# Shaping a minibinder against dihydrofolate reductase

An arginine sits on a loop of dihydrofolate reductase, offering a binder both a charged tip and a long stem to lie against. The site around it includes a glycine-rich loop and a helix bearing nonpolar side chains. Here a 74-residue minibinder is varied against this surface, one swap at a time. The structures are computed, and every effect on binding comes from a calculated score rather than a measurement.

Target sequence: METAGRPRISLVVAAADNGVIGRDGGMPWHLPADLAHFKKVTMGKPVVMGRRTHESIGRPLPGRLNLVLSRDSGYQPAGCRRVGSLDEAVSIAADTGANEVMVIGGGGVYRDALPVADRILLTRVHAEPEGDTWFPDPEPGDWREASRSERAADDRNPHALSFIELLRRR

Starting binder: KKKVEVFPELIDSDKNYVIYRLKAYVYDKDENGKLKLSEKGEGGLFNFPVTKEIAKDFLDVLDLTEEEYDIELF

This is the structural model for those sequences.
Amino acid sequence: METAGRPRISLVVAAADNGVIGRDGGMPWHLPADLAHFKKVTMGKPVVMGRRTHESIGRPLPGRLNLVLSRDSGYQPAGCRRVGSLDEAVSIAADTGANEVMVIGGGGVYRDALPVADRILLTRVHAEPEGDTWFPDPEPGDWREASRSERAADDRNPHALSFIELLRRR
Amino acid sequence: KKKVEVFPELIDSDKNYVIYRLKAYVYDKDENGKLKLSEKGEGGLFNFPVTKEIAKDFLDVLDLTEEEYDIELF
């Protein structure tokens, strides 16, 4: 007796031209345009993140159900819900009536979610920073570019950005 | 409006990198302006020195804005 389908799983990720998404637990850039985009696309929706990502942010993201993926059943992040698996996160999101779950990192969570994701909201950061965490290039055979917009660098955003929506090919 | 004091703290460094974090002290503020510390927090990991502009951008993502809070930056 299903009244609605499974929530769509969307990855939200900013990755450099060389695939880097992180260094030493943080982002290797400050790009307020990407921060604004991130807030816009996630607001009001459940977000799924790894423990390290939650601890890097330092508090629950306001206006969003925060689901923190951790295998440590004793981990109790204040203002968040710990989940033991992505499937659990999706089930909880569905129970709240959400139609979409936003996966926001880190690298391990992206790797776990990518095989089952329906959509990638990719910000391509046009730079090649050093880093220790990567997001793999989506295979063109598996992903279709549904939309793209370009944003030039400026005095507050030192790298140009491409905002790219990718949908899984069926 | 609650008052919030925010300042960066260097938490690790080496010859080739730095890591900063934002520290926050949040105060309740009565109608007479008297302050009582209500919470402490920290957030963000930055591989670069944190300017006031960078701090404001990060706080905006967290809905800690000057429209809602009386924010004192370092």

Each variant is compared with the working design, the best binder so far, which at first is the starting sequence.

## Asp60 to Asn

The binder's helix carries Asp60, which has a backbone hydrogen bond with target Lys39. What happens when Asn removes its charge?

The swap is predicted to be harmless but no better, so the working design stands. Asn keeps the hydrogen bond, which presumably needs no side-chain charge.

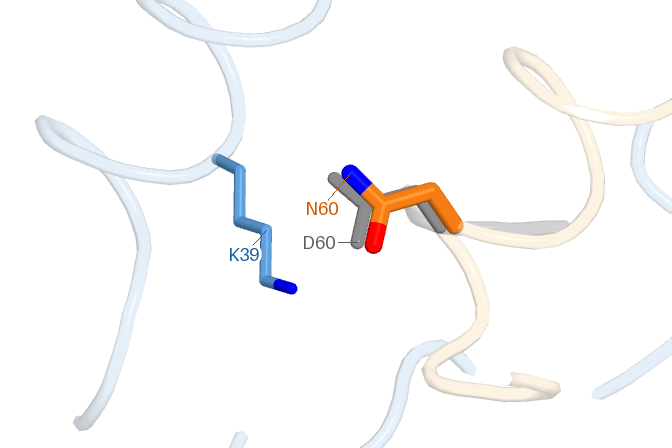
Binder Asp60 to Asn beside target Lys39, with the old side chain gray, the new one orange and the target blue. Here and below, any dashes link polar atoms that lie close in one sampled model; the text counts only contacts that most of the models share.

## Asp57 to Glu

On the same helix, Asp57 hydrogen-bonds to target His30, rests against His30 and Pro32, and forms a salt bridge with target Arg156. How does the longer acid Glu compare?

The modelled interaction gets weaker, and the variant cannot be placed reliably on the target. Since the charge is unchanged, the position of the carboxylate probably matters.

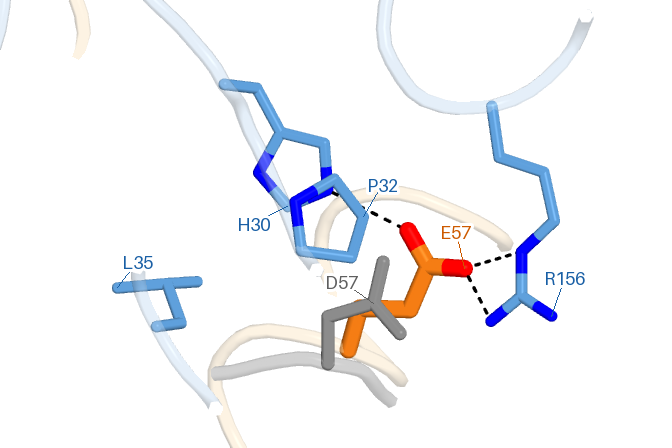
Binder Asp57 to Glu, with target His30, Pro32, Leu35 and Arg156.

## Asn47 to Ser

From a binder loop, Asn47 hydrogen-bonds to the backbone of target Arg23. What does Ser, also polar, do here?

It is predicted to weaken binding. No dependable bound arrangement emerges, but Ser may be too short to reach the backbone as the amide does.

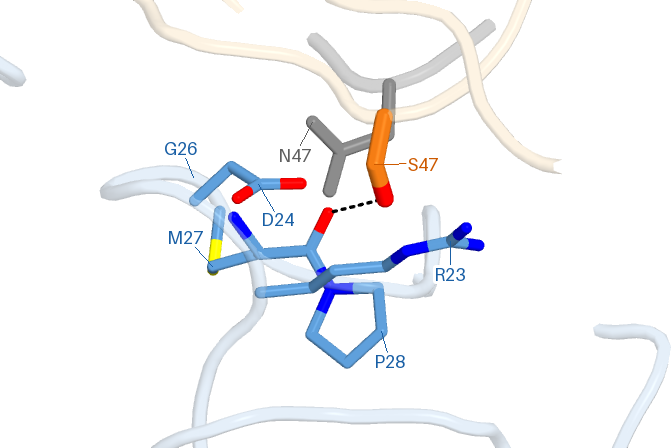
Binder Asn47 to Ser, with target Arg23, Asp24, Gly26, Met27 and Pro28.

## Leu62 to Asp

Leu62, in the binder's helix, lies against target Arg59, the loop arginine. What follows if Asp offers that arginine an opposite charge?

The swap is predicted to be severely damaging, and the binder's placement becomes uncertain. This position likely needs nonpolar contact: an acid is costly to strip of water, even near an arginine.

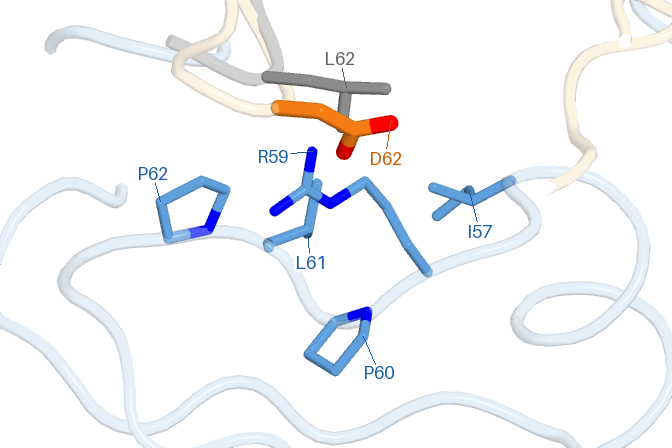
Binder Leu62 to Asp, overlaid on the earlier design's pose, with target Ile57, Arg59, Leu61 and Pro62.

## Leu62 to Val

Suppose binder Leu62, still against target Arg59, becomes the smaller, nonpolar Val. Does size matter?

Val is predicted to be tolerated, without a gain, so Leu stays. Val still touches Arg59 and adds a backbone hydrogen bond to it. Elsewhere, salt bridges appear while binder Arg21 loses its hydrogen bonds to the target. Nonpolar character seems more important here than exact size.

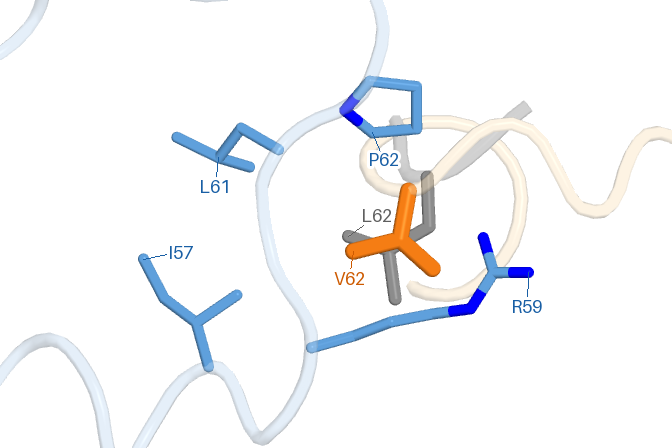
Binder Leu62 to Val, with target Ile57, Arg59, Leu61 and Pro62.

## Arg21 to Ser

Arg21, on the binder's second strand, hydrogen-bonds to the backbone of target Glu55 and Ser56. How does the design fare with Ser instead?

This variant is inferior by the score and yields no trustworthy complex. A short hydroxyl side chain probably cannot span the gap that Arg crosses.

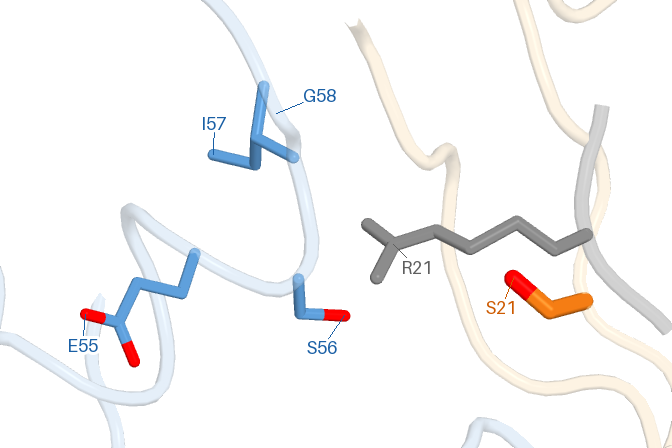
Binder Arg21 to Ser, with target Glu55, Ser56, Ile57 and Gly58.

## Gly41 to Phe

Gly41, on the binder's third strand, makes no lasting contact with the target. What comes of putting a Phe ring there?

The modelled interaction gets much stronger, and this variant becomes the working design. Phe41 settles against target Gly58 and Arg59, plausibly covering surface that Gly leaves bare.

Binder Tyr17 now meets target Arg23, and binder Glu39 and Asp60 form salt bridges with target Arg59 and Lys39, respectively. Binder Arg21 gives up its bonds to the target backbone, so the effect extends beyond the ring.

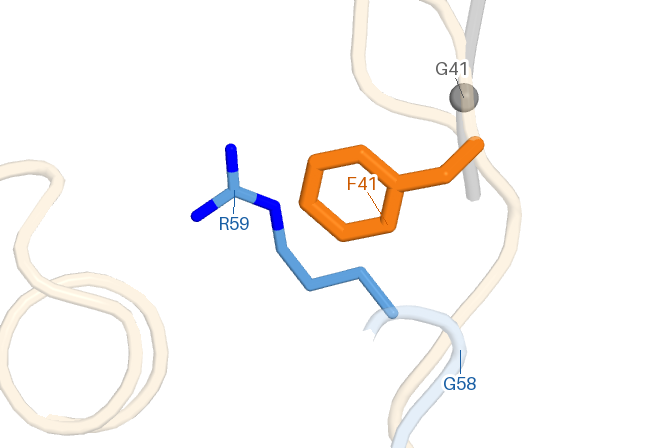
Binder Gly41 to Phe, with target Gly58 and Arg59.

## Val61 to Leu

In the working design, helix residue Val61 touches target Leu35 and Phe38 and has a backbone hydrogen bond with target Arg64. What difference does the extra carbon of Leu make?

It is predicted to strengthen binding and is carried forward. The new Leu nestles against Phe38 and Leu61 of the target. Its longer reach may suit this nonpolar patch, and Leu generally favors helices more than Val does.

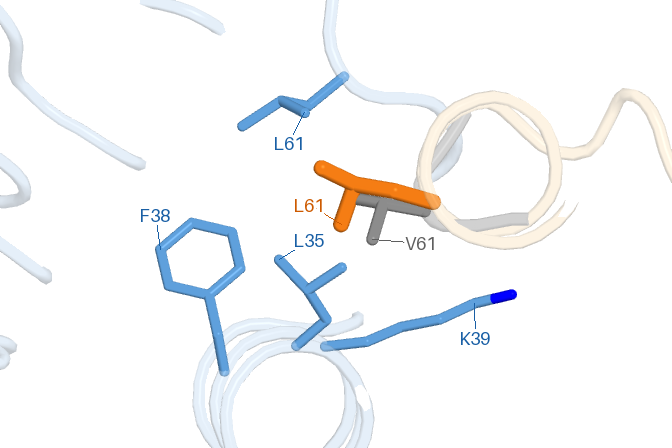
Binder Val61 to Leu, with target Leu35, Phe38, Lys39 and Leu61.

## Asp60 to Ser

Binder Asp60 now holds target Lys39 through a salt bridge as well as a backbone hydrogen bond. What if it becomes Ser?

The swap is predicted to be harmful. Ser only grazes Lys39. Because Asn is tolerated in the starting design, which lacks that salt bridge, the cost here could reflect lost charge, shorter reach or both.

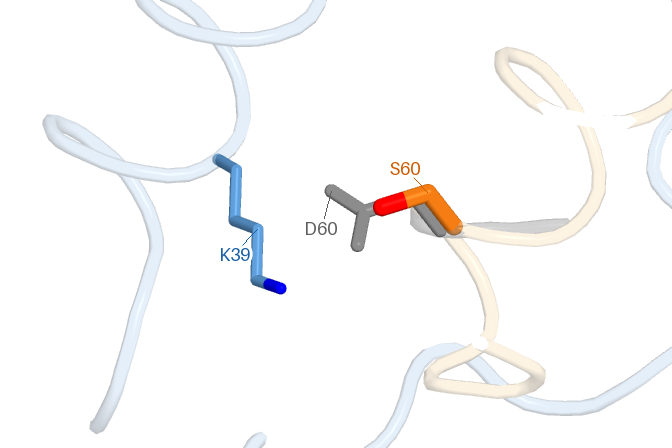
Binder Asp60 to Ser, with target Lys39.

## Ile19 to Leu

Ile19, on the binder's second strand, leans on target Asp24. Does moving its branch point, by swapping to Leu, change anything?

The change is predicted to be advantageous and joins the working design. Leu19 itself only brushes target Arg23, Asp24 and Gly26. However, binder Tyr17 now touches and hydrogen-bonds to Asp24, and binder Leu45 pairs backbone to backbone with target Met27. The benefit therefore looks indirect, as though Leu lets its neighbors sit better.

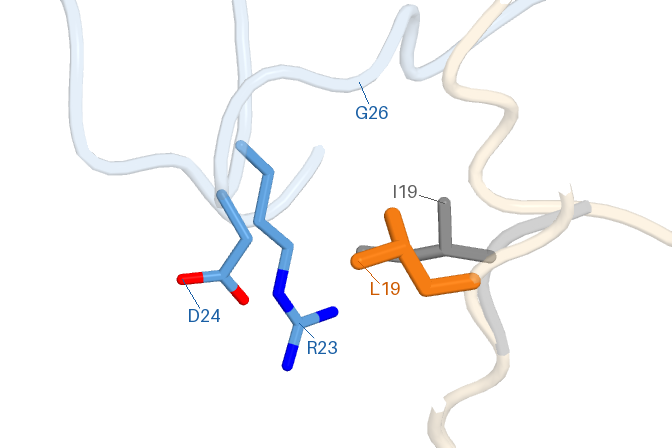
Binder Ile19 to Leu, with target Arg23, Asp24 and Gly26.

## Asn47 to Thr

Binder Asn47 now lies along target Gly26, Met27 and Pro28, with hydrogen bonds to the backbones of target Arg23 and Met27. How does the branched Thr serve?

It is predicted to weaken binding. Thr hardly meets Arg23, Met27 or Pro28, and binder Leu45 loses its backbone bond to Met27. As with Ser, the missing amide may leave the loop poorly anchored.

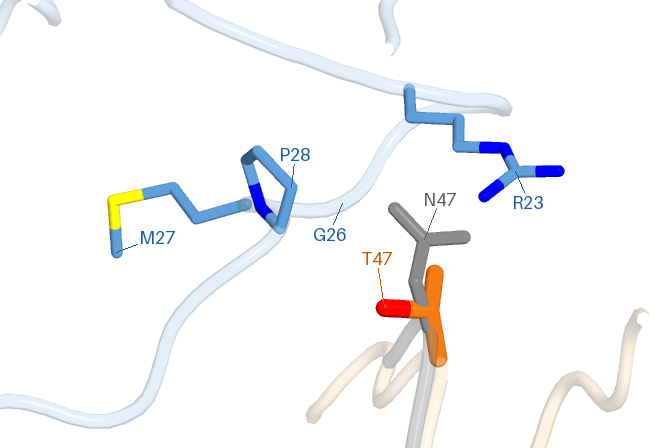
Binder Asn47 to Thr, with target Arg23, Gly26, Met27 and Pro28.

## Asp57 to Asn

Binder Asp57 still engages target His30, Pro32 and Arg156. What is the effect of Asn, similar in shape but neutral?

The modelled interaction gets far weaker, with no reliable placement of the binder. Losing the salt bridge to Arg156 is a likely cause. Taken with the Glu variant, this suggests that both charge and length count.

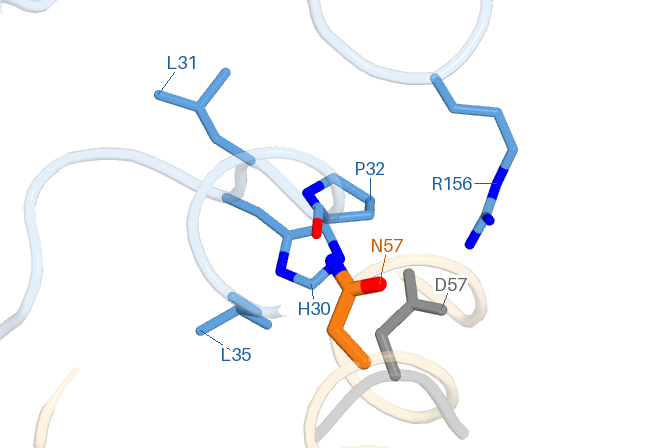
Binder Asp57 to Asn, overlaid on the earlier design's pose, with target His30, Pro32, Leu35 and Arg156.

## Glu39 to Gln

Glu39, on the binder's third strand, forms a salt bridge with target Arg59. How does its amide counterpart, Gln, compare?

The variant is inferior by the score. Gln hydrogen-bonds to Arg59, while binder Leu62 loses its backbone bond to that arginine. A neutral hydrogen bond apparently does not replace the charge pair.

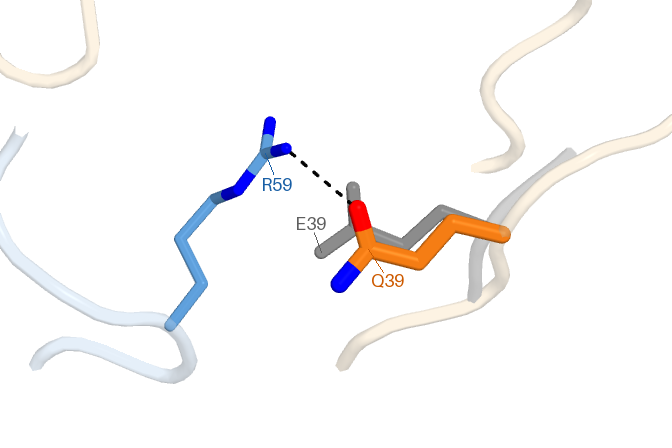
Binder Glu39 to Gln, with target Arg59.

## Leu45 to Phe

In the binder's loop, Leu45 rests on target Gly25 and pairs with the backbone of target Met27. What does a Phe ring bring to this spot?

The swap is predicted to be damaging. Phe keeps those contacts and also reaches target Gly26 and Ser56, but a hydrogen bond from the backbone of binder Gly44 to Ser56 disappears. The ring may fit awkwardly despite touching more of the target.

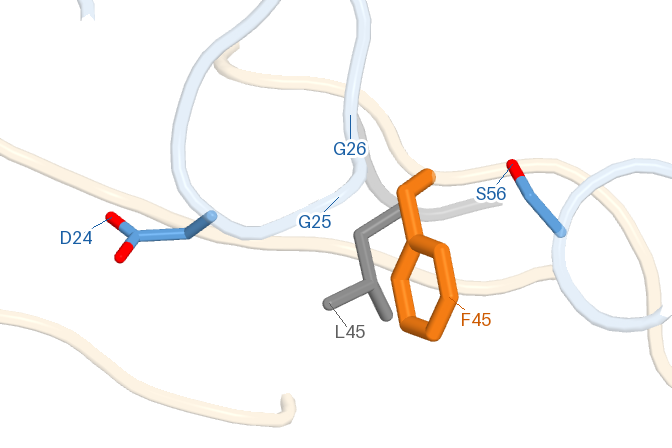
Binder Leu45 to Phe, with target Asp24, Gly25, Gly26 and Ser56.

## Leu61 to Phe

The binder's Leu61 sits against the target's Phe38 and Leu61. How does this patch respond to Phe?

The modelled interaction stays about the same, and the working design keeps Leu. Phe additionally touches target Leu35 and Lys39, and binder Arg21 regains its bonds to the target backbone. Meanwhile, binder Phe58 leaves target Ile57, and binder Gly44 and Asp60 lose hydrogen bonds. Gains and losses may cancel.

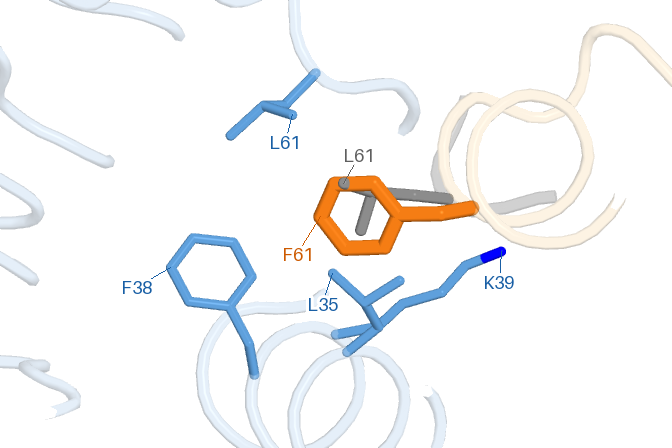
Binder Leu61 to Phe, with target Leu35, Phe38, Lys39 and Leu61.

## Leu45 to Gln

Binder Leu45 still covers target Gly25 and bonds to the backbone of target Met27. What happens with the flexible, polar Gln?

It is predicted to be harmful. Gln retains these contacts and reaches target Ser56, but hydrogen bonds from binder Tyr17 to target Asp24 and from binder Gly44 to Ser56 are lost. Since Phe also falls short, the compact, nonpolar shape of Leu may be what fits.

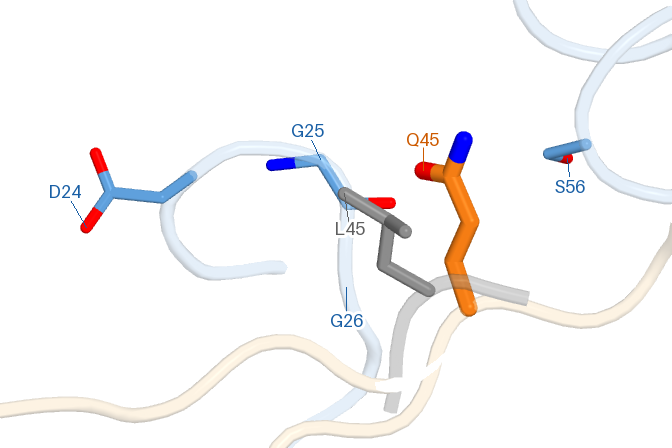
Binder Leu45 to Gln, with target Asp24, Gly25, Gly26 and Ser56.

## Asn47 to Gly

Binder Asn47 bonds to the backbones of target Arg23 and Met27 and lies along target Gly26 through Pro28. Gly can adopt the unusual backbone angles that Asn often takes in loops, so how does it do here?

The modelled interaction gets weaker. Gly makes only a glancing contact with Met27, binder Tyr17 loses its hydrogen bond to target Asp24, and binder Phe41 leaves target Gly58. Alongside Ser and Thr, this points to a need for the Asn side chain itself.

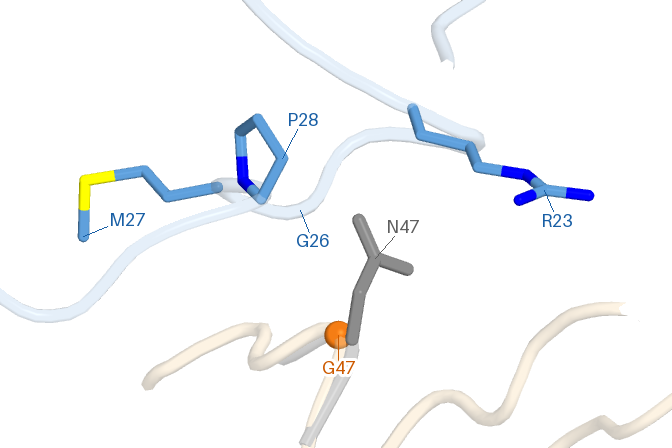
Binder Asn47 to Gly, with target Arg23, Gly26, Met27 and Pro28.

## The resulting design and what the target wants

The best design of the series combines Gly41 to Phe, Val61 to Leu and Ile19 to Leu. It is far superior to the start by the score, and its interface is predicted with confidence.

Final binder: KKKVEVFPELIDSDKNYVLYRLKAYVYDKDENGKLKLSEKFEGGLFNFPVTKEIAKDFLDLLDLTEEEYDIELF

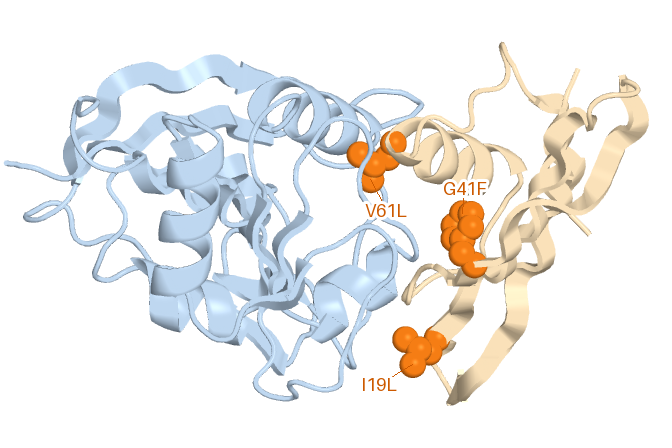
The whole final complex, with the target pale blue, the binder pale orange and the side chains that differ from the start as orange spheres.

The predictions favor surrounding target Arg59 with both nonpolar surface and charge. On the binder, that means a ring at position 41, an acid at 39, and Leu or Val at 62, where Asp is predicted to be very costly. Against target Phe38 and Leu61, they favor a larger nonpolar residue at binder position 61, with Leu ahead of Val and Phe about level with Leu.

Along the target's glycine-rich loop, the preferred binder residues are Asn47 for hydrogen bonding, Leu45 for fit and Leu19, apparently for its effect on its neighbors. Facing target His30 and Arg156, binder position 57 does best with Asp, which is both short and charged. Asp is also preferred to Ser at binder position 60. Binder Arg21 outranks Ser in the starting design, although it has no steady target contact in the final one.

The predictions argue against neutralizing binder Asp57 or Glu39, lengthening Asp57, trading Asn47 for Ser, Thr or Gly, and putting Phe or Gln at position 45. They favor added bulk where it seems to cover unused target surface, but extra contacts alone do not assure stronger predicted binding.